Shaping a minibinder against an OmpA-like domain-containing protein from Runella

The binder covers a mixed surface on its target, an OmpA-like domain-containing protein from Runella. Helices and strands offer hydrophobic patches, a loop presents prolines and an isoleucine, and arginines add positive charge.

The target sequence, which may be one domain of the protein, is: MKTITINIPIKRLFIFATNLLFIAGLSGCTSTPNVRKSGNDTSGAPKPTISRSKNPANFAIVASTIGGAAGAVIEKYMEKQATALNRDLSGIALVERIGEGIKITVSSVVLFESDSYALSNTPQEQLKKMAETLINYKDTELLIAGHTDGTGDAKQNQILSEKRAESLADFLLAHNVPQLRMVTQGFGEQTPKVSNGTDEGRRMNQRVEIAIVANQTLKKDAKRQAEQDKISKKNG

The starting binder, with 71 residues and three helices, is: SEEEFREFMKENIKEIYEVEEELKGLKLSEETKKEVKKEIDLLDEGKYTKSNDVKMLLIVLEGVAEEAKRQ

A model of the two together, with the target as the first chain:
Amino acid sequence: MKTITINIPIKRLFIFATNLLFIAGLSGCTSTPNVRKSGNDTSGAPKPTISRSKNPANFAIVASTIGGAAGAVIEKYMEKQATALNRDLSGIALVERIGEGIKITVSSVVLFESDSYALSNTPQEQLKKMAETLINYKDTELLIAGHTDGTGDAKQNQILSEKRAESLADFLLAHNVPQLRMVTQGFGEQTPKVSNGTDEGRRMNQRVEIAIVANQTLKKDAKRQAEQDKISKKNG
Amino acid sequence: SEEEFREFMKENIKEIYEVEEELKGLKLSEETKKEVKKEIDLLDEGKYTKSNDVKMLLIVLEGVAEEAKRQ
């Protein structure tokens, strides 16, 4: 990316500093968690969503793509990680390389107790192995996207999909994957991958998808590596 | 830790403003311009208090920029 001189207006600088103090809770503050606010959000908190894609995991991978020789370095990193993940998750997940990222698809029927966000016991050994691989390949970020089929109440499906994505993230956190590497979002029934008109299609739509993308450290290292390779070819 | 969280938020918010500046040089639909402005206004107003939401906004804006560049 080209060097951009960013002139942050003084107003934004002040807001930025205020937001960081409030967000970080430096005065700290919440001695009690939110007490009684439930269900319908009253804080007016923003909730940006990937509204322009029918496949949020793929959207996140494309959004993170840098291309070129640096992109090729990232692809090699991701190929090694995907090989390990495919071994870790054998029999329970589909692991796909997509450009500079990895997409993992796991059936919710495999991951969770029926109509629940509680993780089943069966996949947990494989999920622990996945967490170990994520720790070994630390320079990535994850979008964990929950999806339901098109049956039942759409609002309840949205909530369920959010809680399912959070449950998986909480499991990975408990197995030492840092919380700040992970972002979760539920998409309810809004992003089917196949038609809901058949039992098989509905089962395929009940899933969690995980997008794994390079973080800024990996991107910077890849750019540095690509520049070094260019210099070596010139001098050679 | 609290310091890691603060630095994370500072870095991601900075990246959001960098992408916003980049978007000004790209052709966007009027609907997309309104959506971007709405979310940036919420960020400026201090309404983005959770790291998950800040990350989601950054992903959305980066994807908008990538789409526009491919025009």

At the outset, the binder's first helix lies against target Phe16, Ile23 and Leu180. Acidic binder residues pair with target Arg12 and Arg52, and the third helix covers target Pro48, Ile50, Ala60, Ala63 and Val183. All structures and binding effects here are computed predictions, not measurements. Each round makes substitutions in the incumbent, the best design so far, and is judged against it.

1. Threonine 32 to aspartate, in the second helix, scores far above the starting design. The threonine only grazes target Arg52, whereas the aspartate forms a salt bridge with it. Elsewhere, binder Asp44 settles against target Arg12, while contacts with target Ala24 and Asn19 lapse. Placing a carboxylate beside the positive arginine is the likely source of the gain, and this variant becomes the incumbent.

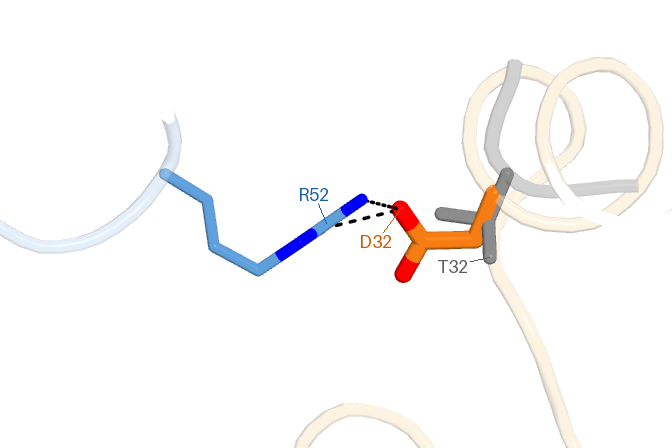
Threonine 32 to aspartate beside target Arg52, with the old side chain in gray, the new one in orange and the target in blue. The close-ups each come from a single predicted structure, whose polar contacts are dashed; the text counts only contacts that most of the models share.

2. Phenylalanine 8 to alanine, asparagine 12 to leucine, aspartate 32 to threonine and asparagine 52 to tyrosine together score far below the incumbent. The variant cannot be placed reliably, so only the old contacts offer clues. Binder Phe8 rests on target Leu180, Asp32 pairs with target Arg52, and Asn52 hydrogen-bonds to target Thr184; Asn12 has no steady partner. With a contact altered in every helix, no single substitution can be blamed.

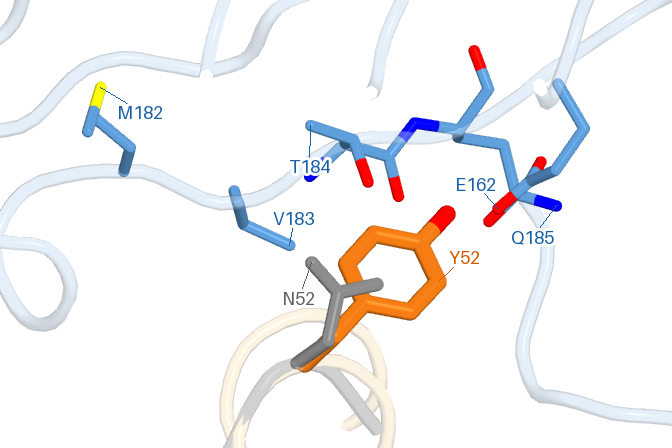
Asparagine 52 to tyrosine, with the variant overlaid on the earlier pose, near target Glu162, Met182, Val183, Thr184 and Gln185.

3. With glutamate 4 to aspartate, tyrosine 17 to isoleucine, aspartate 32 to glutamate and glutamate 35 to lysine, the modelled interface deteriorates sharply. No dependable pose emerges. In the incumbent, Glu4 brushes target Leu180, Tyr17 lies against target Arg12, and both Asp32 and Glu35 pair with target Arg52. A lysine could repel that arginine, and isoleucine lacks tyrosine's flat ring, but these possible costs cannot be separated.

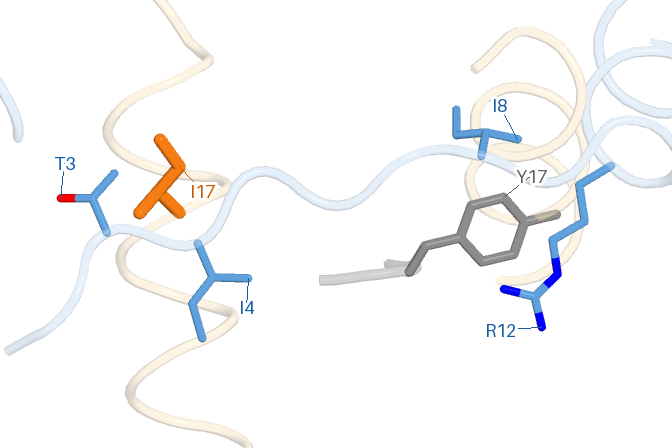
Tyrosine 17 to isoleucine, with the variant overlaid on the earlier pose, near target Thr3, Ile4, Ile8 and Arg12.

4. Glutamate 62 to isoleucine, in the third helix, is predicted to be very harmful. Both side chains touch target Ala63, yet the binder shifts. It gains a salt bridge to target Lys47 and a hydrogen bond to the backbone of target Leu180, but loses packing against target Leu180, Gln216 and Arg12. A branched hydrophobic residue may fit poorly here, although the local contact does not explain so large a loss.

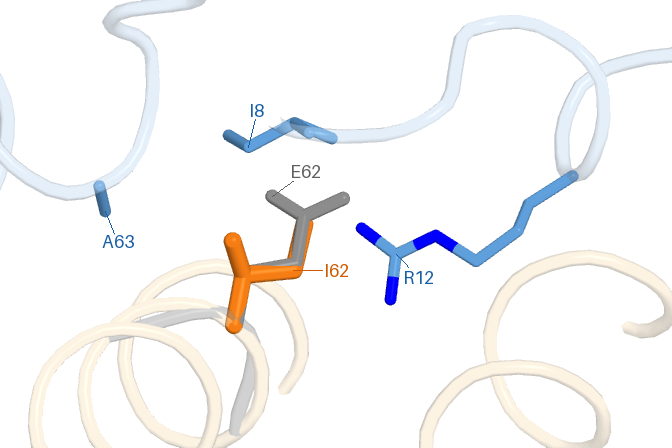
Glutamate 62 to isoleucine, with the old binder overlaid on the new pose, showing target Ile8, Arg12 and Ala63.

5. With phenylalanine 5 to glutamate and serine 51 to proline, the modelled interface improves, and both are carried forward. Binder Phe5 lies against target Ile23 and Leu180, while the glutamate only skims that leucine. The proline, however, packs against target Leu180, which the serine hardly reaches. Its ring supplies nonpolar surface at the start of the third helix, where proline is usually well tolerated. That is a plausible benefit, though neither substitution is tested alone.

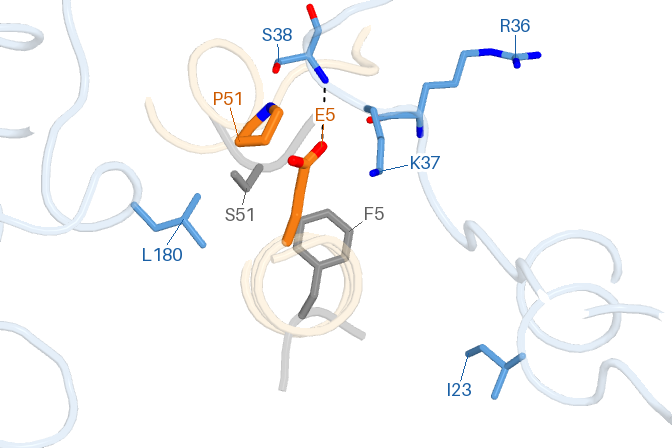
Phenylalanine 5 to glutamate and serine 51 to proline, with target Ile23, Arg36, Lys37, Ser38 and Leu180.

6. Glutamate 35 to aspartate with glutamate 62 to glutamine scores about level with the incumbent, which stays. Neither acid at binder position 35 has a steady partner in these models. Binder Gln62 keeps the contact with target Ala63, while binder Val64 leaves target Arg52. Position 62 apparently needs no negative charge, so isoleucine's cost more likely reflects its shape or hydrophobicity.

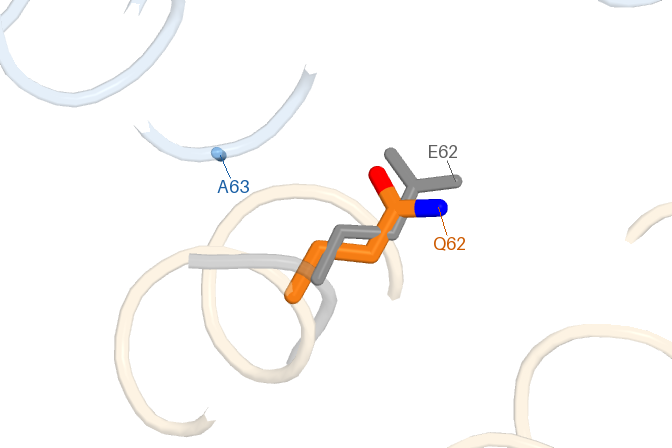
Glutamate 62 to glutamine beside target Ala63.

7. Asparagine 52 to tyrosine, aspartate 53 to glutamate, isoleucine 59 to methionine and glutamate 67 to lysine, all in the third helix, score far below the incumbent. The tyrosine trades hydrogen bonds to target Thr184 for broad packing that includes target Leu143, Val183 and Phe187. Binder Glu53 loses hold of target Pro48, and Met59 exchanges target Phe59 for target Ala63 and Leu143. The pose shifts, and target Arg52 loses its salt bridges to binder positions 67 and 32. The added bulk may displace the binder at the expense of these charge pairs.

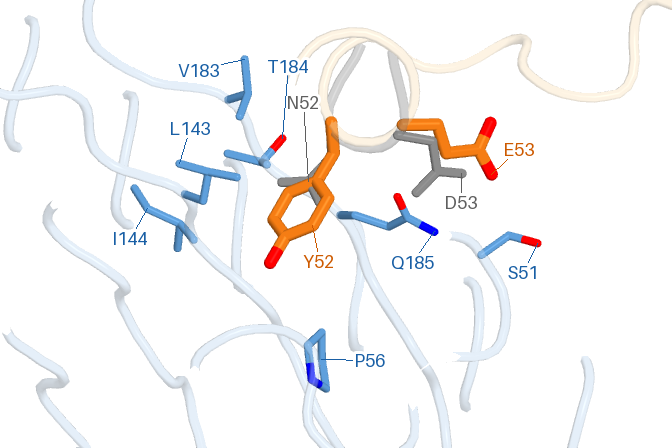
Asparagine 52 to tyrosine and aspartate 53 to glutamate, with the old binder overlaid on the new pose, near target Ser51, Leu143, Val183, Thr184 and Gln185.

8. Aspartate 44 to tryptophan with glutamate 62 to isoleucine is predicted to be very harmful. The tryptophan lies against target Ile15 and Asn19 but gives up the aspartate's salt bridge to target Arg12. Binder Ile62 still meets target Ala63, as the pose shifts and packing on target Phe59, Arg52 and Val62 is lost. Since Ile62 alone is already costly, the tryptophan's share is unknown.

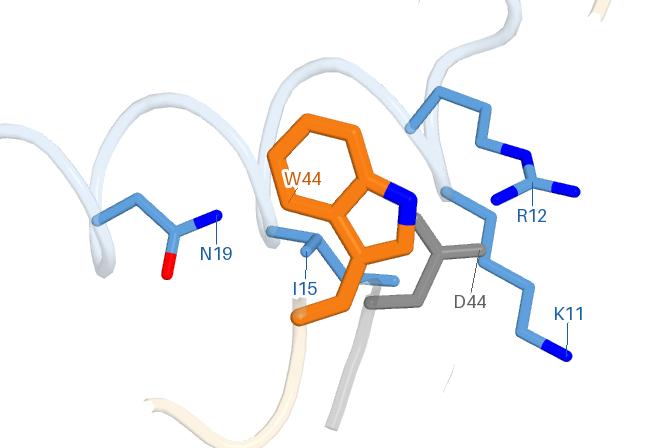
Aspartate 44 to tryptophan, with target Lys11, Arg12, Ile15 and Asn19.

9. Valine 60 to glutamate, in the third helix, is predicted to be harmless but brings no gain, so it is not kept. The valine packs against target Ile50, whereas the glutamate lightly touches target Pro48, Thr49 and Phe59. Tolerance of a charge suggests that this position is not tightly buried.

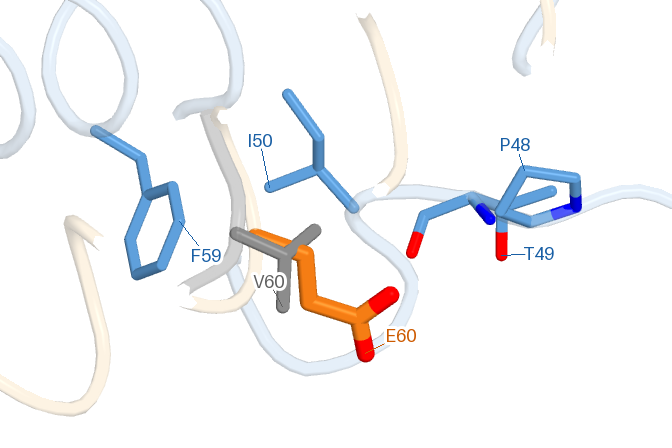
Valine 60 to glutamate, with target Pro48, Thr49, Ile50 and Phe59.

10. Glutamate 35 to aspartate and valine 60 to threonine score much the same as the incumbent, which remains. The threonine replaces packing on target Ile50 with a hydrogen bond to the backbone of target Thr49. Binder Asp35 and Glu31 gain salt bridges to target Arg52, but binder Glu67 and Val64 let go of it, and binder Ile59 leaves target Phe59. Gains and losses appear to cancel.

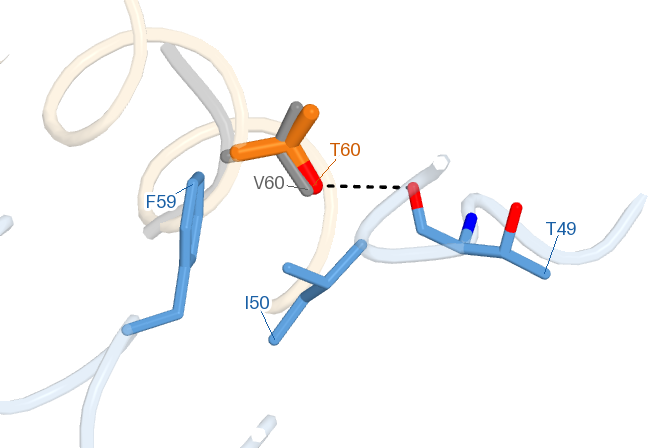
Valine 60 to threonine, with target Thr49, Ile50 and Phe59.

11. After phenylalanine 8 to methionine and tyrosine 48 to phenylalanine, the modelled interface deteriorates. Each keeps its partners: binder Met8 touches target Leu180, and Phe48, in the loop before the third helix, lies along target Pro46, Lys47 and Pro48. However, binder Glu15, Pro51 and Ile59 lose their packing, and binder Lys50 approaches the like-charged target Lys47. The cost may be indirect and cannot be assigned to either substitution.

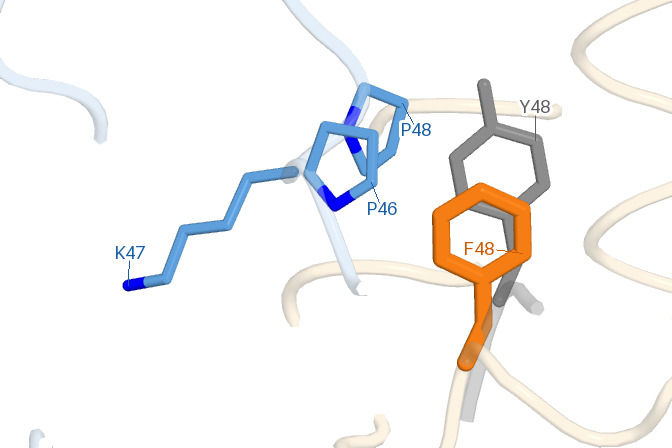
Tyrosine 48 to phenylalanine, with target Pro46, Lys47 and Pro48.

12. Glutamate 15 to lysine, lysine 47 to glutamate, valine 60 to arginine and glutamate 67 to tyrosine score far below the incumbent. The binder adopts a different pose, and these positions abandon target Gln216, Pro46, Ile50 and Arg52, respectively. Binder Lys15 finds no steady partner, Glu47 meets target Lys220, Arg60 pairs with target Glu141, and Tyr67 lies on target Leu173 and Gln179. Those new contacts seem a poor exchange for the original arrangement.

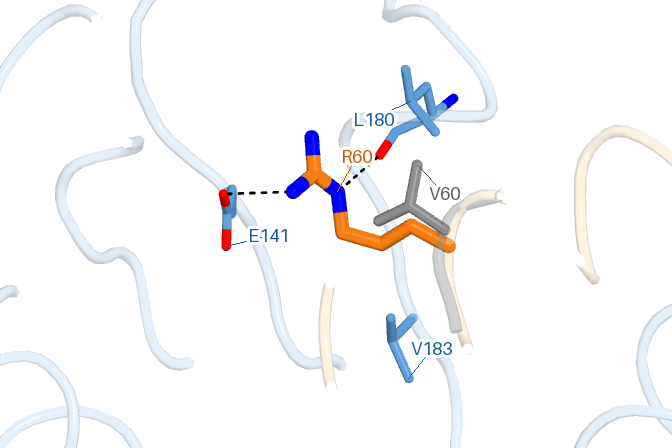
Valine 60 to arginine, with the old binder overlaid on the new pose, near target Glu141, Leu180 and Val183.

13. Lysine 50 to arginine is predicted to be neutral and is not adopted. This loop lysine only brushes target Asn40 and Asp41, and the arginine sits near target Lys47. The substitution preserves the positive charge and finds no complementary partner, which is consistent with little change.

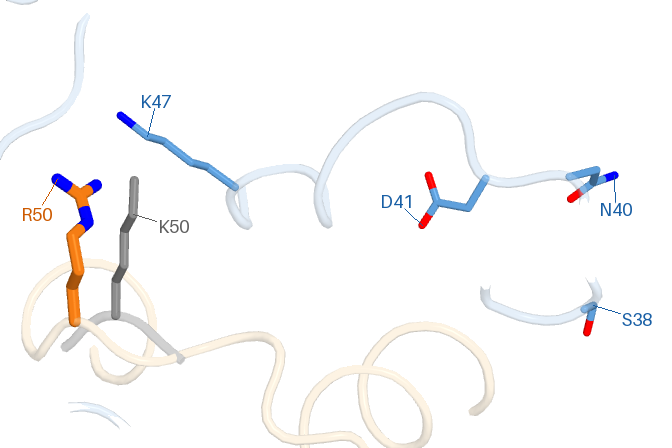
Lysine 50 to arginine, with target Ser38, Asn40, Asp41 and Lys47.

14. Glutamate 15 to isoleucine, in the first helix, scores on a par with the incumbent, which is retained. Either side chain rests against target Gln216, suggesting that this contact needs no charge. The pose shifts and binder Asp44 loses its salt bridge to target Arg12; the contacts do not show why this carries no clear penalty.

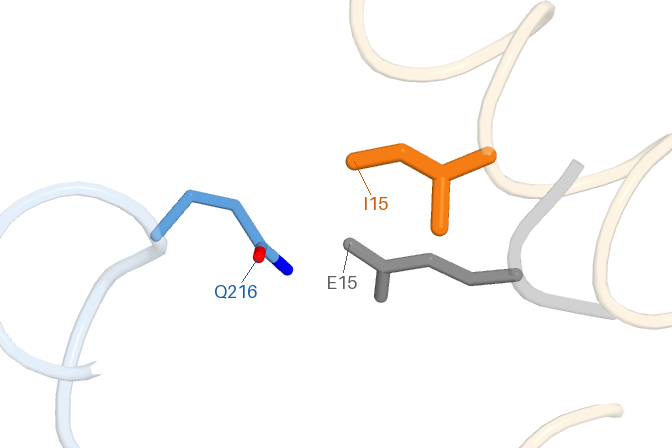
Glutamate 15 to isoleucine beside target Gln216.

15. Glutamate 39 to phenylalanine, asparagine 52 to serine, glutamate 62 to glutamine and glutamate 66 to glutamine are together predicted to be helpful, and all are kept. Binder Phe39 packs against target Pro48, which the glutamate scarcely reaches; aromatic rings commonly pair well with proline. Binder Gln66 keeps target Val62, adds target Ala63 and hydrogen-bonds to the backbone of target Thr65, while binder Gln62 stays on target Ala63. Binder Ser52 gives up the hydrogen bonds to target Thr184, so these appear dispensable here. The new ring and backbone bond are plausible contributors, but neither is isolated.

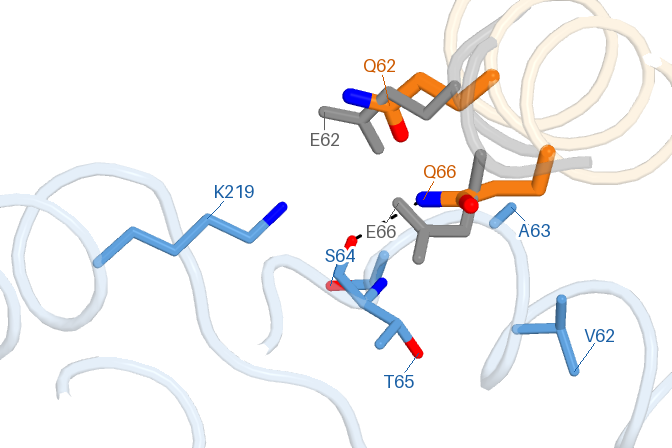
Glutamate 66 to glutamine and glutamate 62 to glutamine, with target Val62, Ala63, Ser64, Thr65 and Lys219.

The best design overall comes from round 15 and carries Glu5, Asp32, Phe39, Pro51, Ser52, Gln62 and Gln66. It scores far above the start, and its interface is predicted with confidence.

Its sequence is: SEEEEREFMKENIKEIYEVEEELKGLKLSEEDKKEVKKFIDLLDEGKYTKPSDVKMLLIVLQGVAQEAKRQ

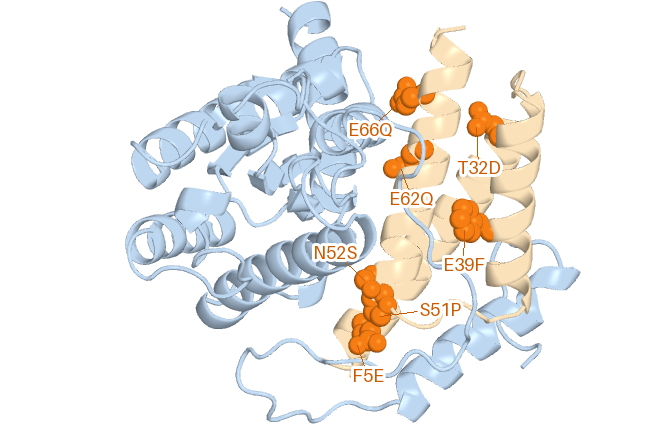
The whole final complex, with the target in pale blue, the binder in pale orange and side chains that differ from the start as orange spheres.

The predictions favor, most clearly, negative charge facing target Arg52. Binder Asp32 is the only substitution to give a gain on its own, and Glu31 and Glu35 join it in the final model. Binder Glu20 and Asp44 likewise pair with target Arg12. Nonpolar surface carries much of the remaining interface: binder Phe8 and Pro51 cover target Leu180, binder Met9 and Ile13 meet target Ile23 and Phe16, and binder Phe39, Tyr48, Met56 and Leu57 gather around target Pro48. Along the binder's third helix, the favored designs have a small polar residue at 52, glutamate or glutamine at 62, and, in the best design, glutamine at 66. Binder positions 15, 50 and 60 tolerate some variation without gain.

The predictions disfavor isoleucine at binder position 62. With less certainty, because the substitutions come in groups, they also argue against lysine at 35 or 67 near target Arg52, tyrosine at 52, arginine at 60, and replacing binder Phe8 with a nonaromatic residue.